# A nanobody against pneumococcal histidine triad protein D

Histidine triad protein D is a surface protein of Streptococcus pneumoniae. The target sequence, which may represent a single domain of it, was: MINAKIAEAEALLEKVTDSSIRQNAMETLTGLKSSLLLGTKDNNTISAEVDSLLALLKKSQPAPIQ

The binder was a nanobody (VHH) of 117 residues, starting from: QVQLQESGGGLVQPGGSLRLSCAASGSSFSNNLMGWYRQAPGKQREPVAISSFGGRADYAEPVKGRFTISRDNAQNKVYLQMNSLKPEDTAVYYCWLEPLFNGVESWGQGTQVTVSS

The site was a mostly helical surface, taking in the target's Leu13 and Glu14 and a stretch from Met26 to Leu38. Residues are numbered sequentially along each chain, without an antibody numbering scheme. All structures and effects came from comparing computed models, and none was measured. Each step altered the working design, meaning the best one up to that point, and was judged against it.

## CDR1 and CDR2 along the helix

In the first step, tyrosine in place of the binder's Arg56 was predicted to be neutral for binding. This CDR2 arginine had rested against the target's Gly31, while the tyrosine found no lasting partner. New contacts from the binder's Ser52 to the target's Thr30, and from its Asp58 to the target's Thr40, may have compensated. The substitution was not kept.

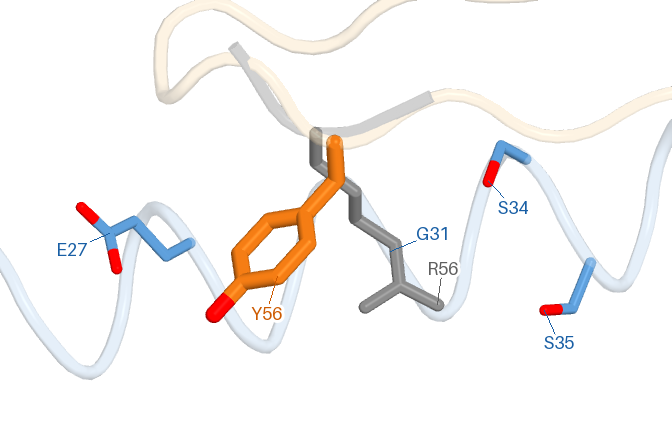
Tyrosine in place of Arg56 near the target's Glu27, Gly31 and Ser34, with the old side chain gray, the new one orange and target residues blue. Each close-up shows one of several predicted models, with close polar atoms joined by dashes; a bond that most other predictions lack is treated as absent in the text.

For arginine in place of Leu33 in CDR1, with serine in place of Asp58 in CDR2, the prediction was that binding deteriorated. The leucine had lain against the target's Thr30 and Lys33, and the aspartate had hydrogen-bonded to its Ser34. The variant could not be placed reliably and was dropped. A positive charge beside the lysine or a shortened reach at position 58 could have been responsible.

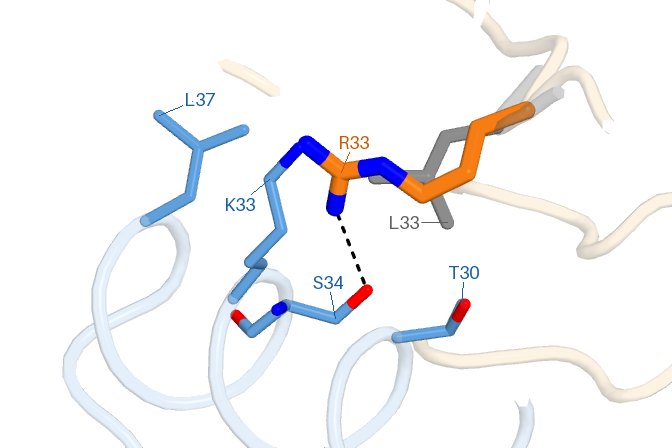
Arginine in place of Leu33, with the target's Thr30, Lys33, Ser34 and Leu37.

Computed affinity increased with glutamate in place of Asn31 in CDR1 and asparagine in place of Asp58. Glu31 settled against the target's Met26, which Asn31 had only grazed. Asn58 kept the hydrogen bond to the target's Ser34, added others to Ser35 and Thr40, and lay against Leu38 and Thr40. An amide both donates and accepts hydrogen bonds, which may suit these hydroxyl-bearing residues, although neither substitution was tested alone. The binder's Arg56 left the target's Gly31. This variant became the working design.

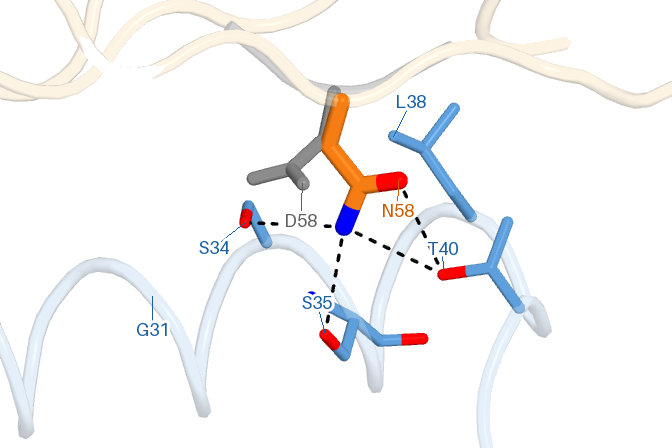
Asparagine in place of Asp58, with the target's Ser34, Ser35, Leu38 and Thr40.

With tryptophan in place of Ile50 in CDR2, modelled binding was far weaker than for the working design. The isoleucine had fitted against the target's Ser34, Leu37 and Leu38, a largely hydrophobic patch. No dependable complex emerged with tryptophan, probably because its rigid double ring needed more room than the patch offered. Ile50 stayed.

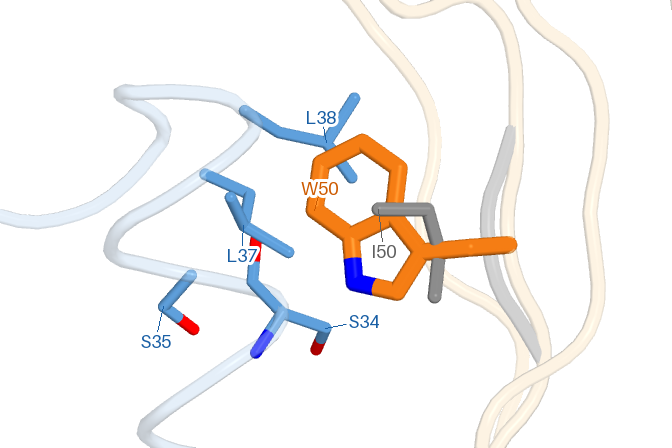
Tryptophan in place of Ile50, laid onto the earlier design's pose, with the target's Ser34, Leu37 and Leu38.

## CDR3 and the ends of the site

Given tyrosine in place of Phe29 in CDR1 and leucine in place of Glu98 in CDR3, the binder was expected to bind about as strongly. Neither ring at position 29 engaged the target steadily. Leu98 gave up a salt bridge with the target's Lys33 and merely brushed it, and the binder's Leu33 also lost that lysine. The salt bridge therefore seemed dispensable here, as solvent-exposed ion pairs often are. Neither substitution was retained.

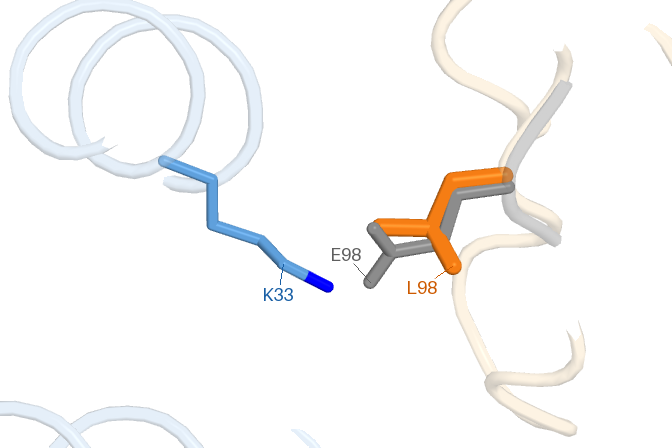
Leucine in place of Glu98, with the target's Lys33.

Phenylalanine in place of the binder's Leu33, together with glycine in place of its Asn58, was predicted to be highly detrimental. The model gave no trustworthy arrangement, and the pair was discarded. Glycine had no side chain to bond with the target's Ser34, Ser35 and Thr40, while phenylalanine may have crowded its Thr30 and Lys33. The two effects could not be separated.

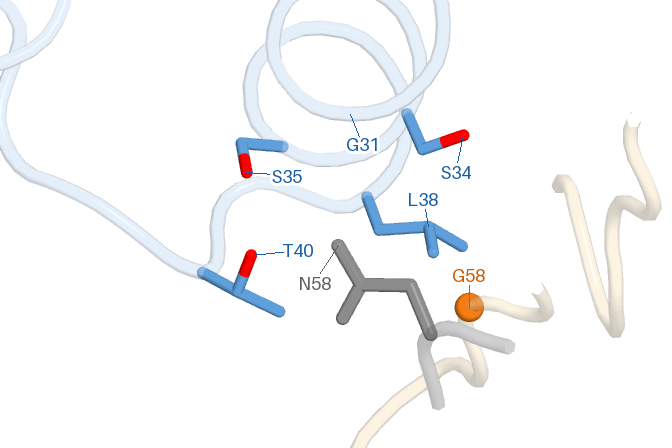
Glycine in place of Asn58, with the target's Ser34, Ser35, Leu38 and Thr40.

For serine in place of the binder's Arg56, predicted binding held steady. The arginine had only skimmed the target's Glu27, whereas serine hydrogen-bonded to it. Meanwhile the binder's Asn58 stopped packing against the target's Thr40. As with tyrosine, position 56 appeared tolerant, and the working design was unchanged.

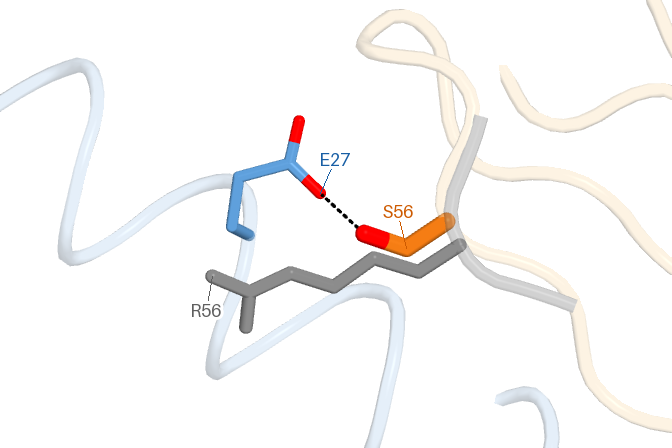
Serine in place of Arg56, with the target's Glu27.

Modelled affinity decreased with proline in place of Phe101 in CDR3. The phenylalanine had covered the target's Glu10, Leu13 and Glu14, and proline reached only the glutamates. The binder's Leu100 also traded the target's Glu10 for Lys33, which the binder's Leu33 no longer touched. Lost hydrophobic contact with Leu13 was a likely cause, though proline's constrained backbone may also have reshaped the loop. Phe101 was kept.

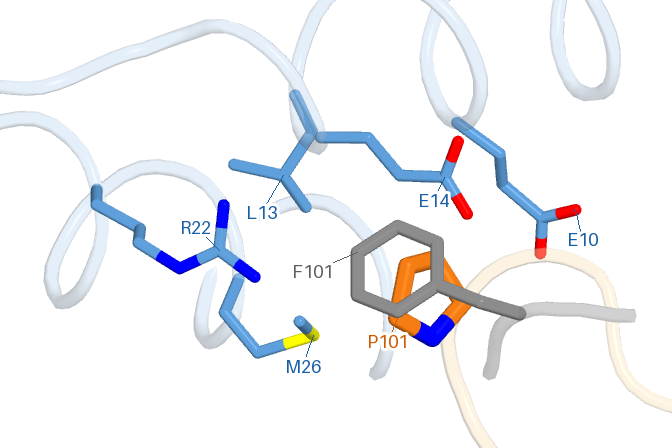
Proline in place of Phe101, with the target's Glu10, Leu13 and Glu14.

With glutamate in place of both Arg56 and Asn58 in CDR2, computed binding was about the same. Glu56 had no persistent contact. Glu58 preserved hydrogen bonds to the target's Ser34, Ser35 and Thr40 and reached the Ser35 backbone, but no longer lay against Leu38. The binder's Ser52 and Gly54 lost hydrogen bonds to the target's Glu27, while its Leu33, Ser52 and Phe53 gained packing along the helix. These shifts apparently balanced, and the pair was not adopted.

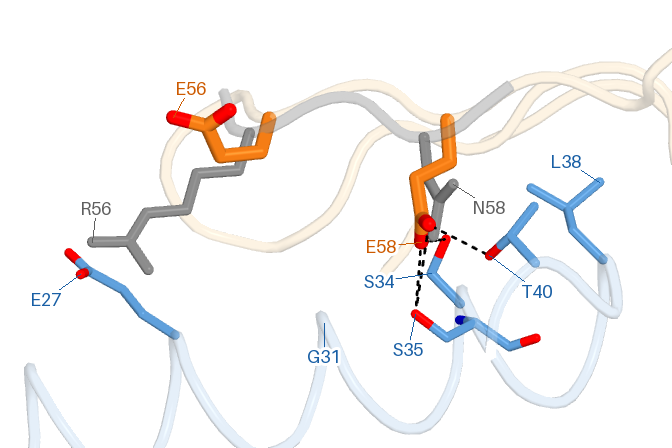
Glutamate in place of both Arg56 and Asn58, with the target's Glu27, Ser34, Ser35 and Thr40.

Carrying leucine in place of Asn58 and tryptophan in place of Tyr59, both in CDR2, the binder was expected to bind much less strongly. No credible complex was obtained, and the variant was set aside. Leucine resembles asparagine in size but lacks its hydrogen-bonding amide, so the target's hydroxyl cluster may have gone unsatisfied. Added bulk at position 59, where tyrosine had just reached the target's Leu38 and Thr40, could also have interfered.

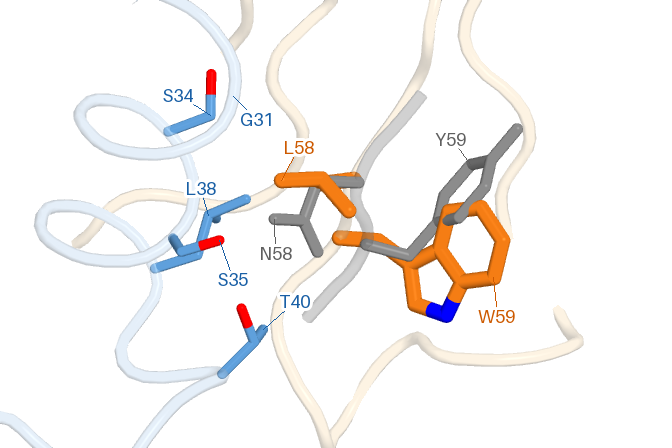
Leucine in place of Asn58 and tryptophan in place of Tyr59, with the target's Ser34, Ser35, Leu38 and Thr40.

## Around the target's Glu27 and Thr30

Threonine in place of Phe53 in CDR2 was predicted to be highly beneficial. The phenylalanine had made only glancing contact with the target's Glu27. Threonine hydrogen-bonded to the Glu27 backbone, packed against the target's Thr30 and bonded to it through its own backbone. Elsewhere, the binder's Glu31 formed a salt bridge with the target's Arg22, its Ser52 met Thr30, and its Asn102 hydrogen-bonded to Glu14. A small polar side chain plausibly let the whole binder seat more closely. This became the working design.

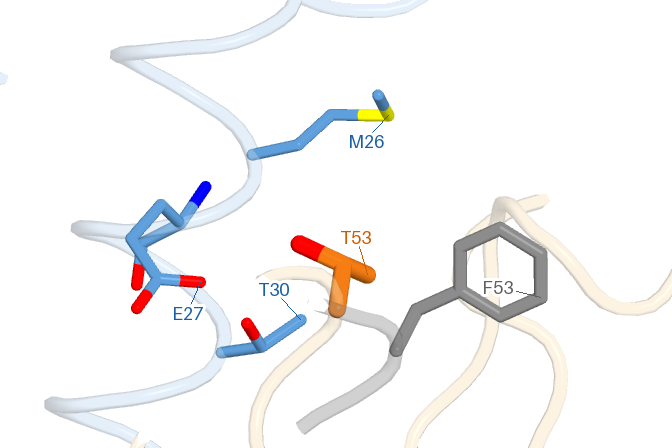
Threonine in place of Phe53, with the target's Met26, Glu27 and Thr30.

For tyrosine in place of Glu31 and phenylalanine in place of Leu33, both in CDR1, predicted binding deteriorated sharply. The variant found no reliable position and was dropped. Tyrosine could not reproduce the glutamate's salt bridge with the target's Arg22, and the rings may have been too bulky beside its Met26 and Thr30. Phe33 had now appeared in two much weaker variants, though never alone.

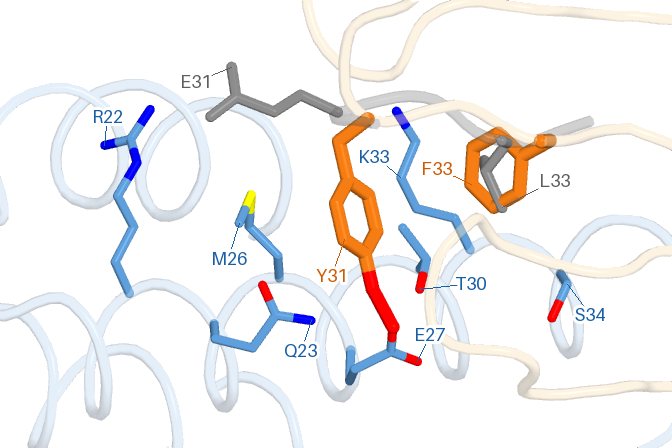
Tyrosine in place of Glu31 and phenylalanine in place of Leu33, with the target's Arg22, Met26, Thr30 and Lys33.

Computed affinity was maintained with threonine in place of Ser52 in CDR2 and asparagine in place of Gly103 in CDR3. Threonine kept serine's hydrogen bond to the target's Glu27 and its contact with Thr30, and also packed against Glu27. Asn103 bonded to the target's Glu10, where glycine had held no contact. However, the binder's Asn102 released the target's Glu14 and its Leu100 left Thr30. The exchange looked even, and the pair was not kept.

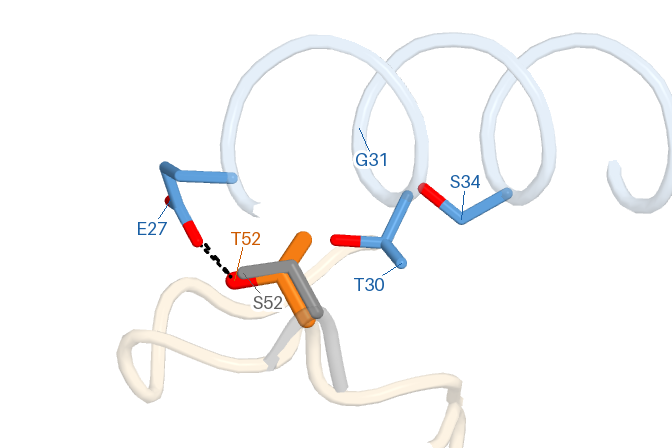
Threonine in place of Ser52, with the target's Glu27 and Thr30.

With histidine in place of the binder's Ser52, modelled binding was weaker. Histidine lay along the target's Thr30, Gly31 and Ser34 and hydrogen-bonded to Ser34 instead of Glu27. The binder's Thr53 gained contacts with the target's Met26 and Glu27 but stopped packing on Thr30, while its Gly54 and Asn58 lost hydrogen bonds to Glu27 and Thr40, respectively. The larger ring seemed to displace CDR2, so Ser52 stayed.

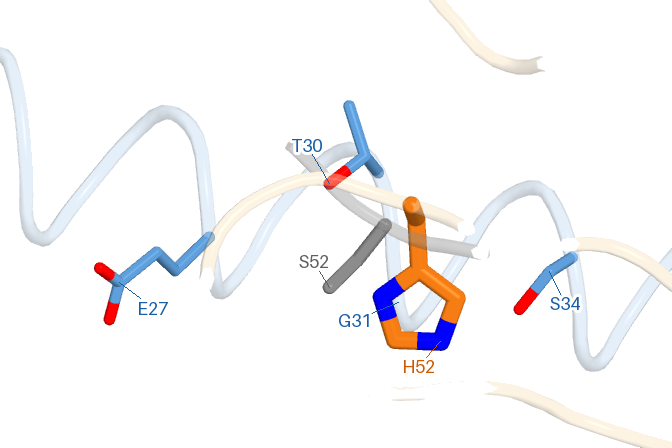
Histidine in place of Ser52, with the target's Glu27, Thr30, Gly31 and Ser34.

Given leucine in place of Gly55 in CDR2 and asparagine in place of Glu98 in CDR3, the binder was expected to bind less strongly. Neither new residue held a contact. Asn98 removed both the salt bridge with the target's Lys33 and a like-charge approach to its Glu10, which gained a bond from the binder's Phe101 backbone. The binder's Ser52, Thr53 and Gly54 all lost hydrogen bonds to the target's Glu27. Since losing the salt bridge had been tolerated earlier, distortion of the CDR2 turn was the likelier cause, though unproven. The pair was discarded.

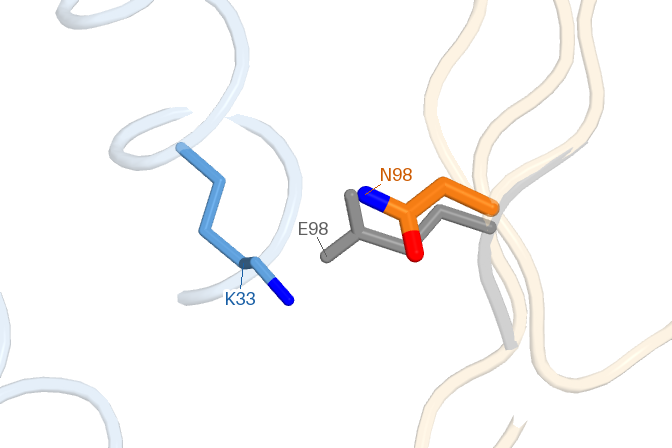
Asparagine in place of Glu98, with the target's Lys33.

## CDR1 and the neighbouring loops

Serine in place of Asn32 and valine in place of Met34, both in the binder's CDR1, were together predicted to be beneficial. Neither position touched the target steadily before or after, so the contacts did not explain the gain. An effect on the loop's shape or internal packing was possible. Both substitutions entered the working design.

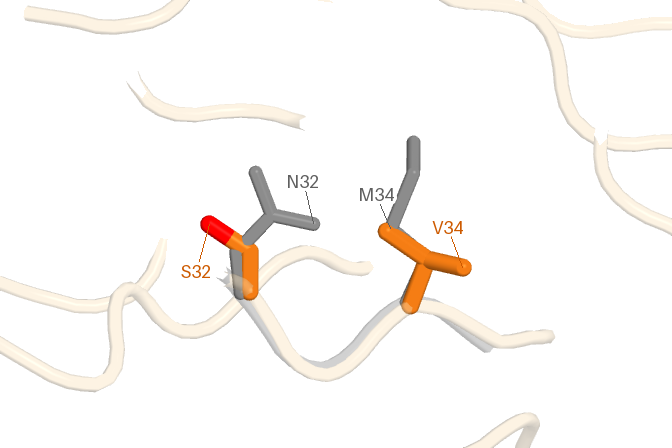
Serine in place of Asn32 and valine in place of Met34, with no target residue close enough to be drawn.

When threonine in place of the binder's Ser52 and asparagine in place of its Gly103 were tried on this background, predicted binding again held steady. Thr52 kept the serine's contacts and added packing against the target's Glu27. Asn103 gained a hydrogen bond to the target's Glu10 as the binder's Asn102 lost its own to Glu14, again suggesting an even trade. The pair was not adopted.

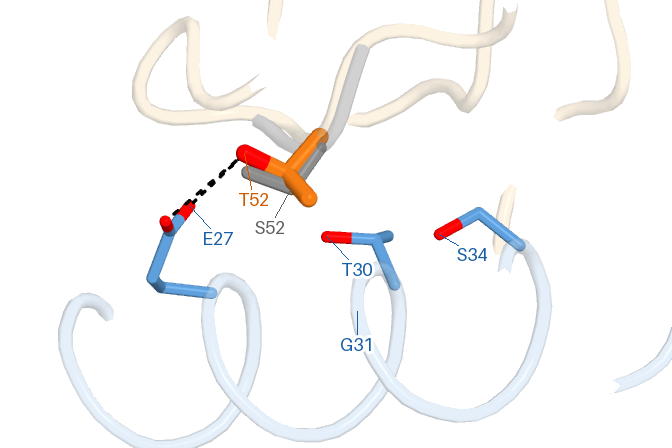
Threonine in place of Ser52, with the target's Glu27, Thr30, Gly31 and Ser34.

## The interface as a whole

The best design overall differed from the start by Glu31, Ser32, Val34, Thr53 and Asn58. It had a confidently modelled interface and was predicted to bind far better than the starting nanobody: QVQLQESGGGLVQPGGSLRLSCAASGSSFSESLVGWYRQAPGKQREPVAISSTGGRANYAEPVKGRFTISRDNAQNKVYLQMNSLKPEDTAVYYCWLEPLFNGVESWGQGTQVTVSS

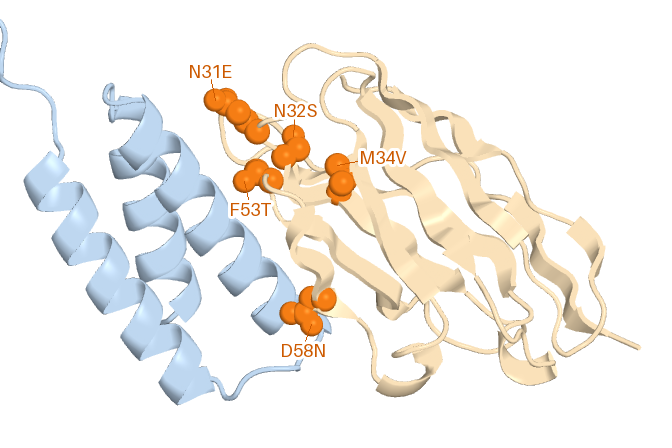
The whole final complex, with the target pale blue, the binder pale orange and side chains that differ from the start as orange spheres.

The predictions favored small polar CDR2 residues facing the target's Glu27 and Thr30: serine or threonine at binder position 52 and, most clearly, threonine at 53, followed by glycines at 54 and 55. At position 58 they favored a side chain able to hydrogen-bond with the target's Ser34, Ser35 and Thr40, with asparagine retained and glutamate tolerated.

Hydrophobic contact came from the binder's Pro47, Ile50 and Trp96 at the target's Leu37 and Leu38, its Leu33 at Thr30 and Lys33, its Leu100 at Met26 and Leu29, and its Phe101 at Leu13. Of these, positions 47, 96 and 100 were never varied. The binder's Glu31 paired with the target's Arg22, and its Ser32 and Val34 were favored together without direct contact. Binder position 56 accepted varied chemistry, and 98 tolerated leucine.

The predictions argued against tryptophan at binder position 50, histidine at 52, a return to phenylalanine at 53 and proline at 101. On weaker evidence from paired substitutions, they also disfavored tyrosine at 31, arginine or phenylalanine at 33, leucine at 55, tryptophan at 59, and serine, glycine or leucine at 58.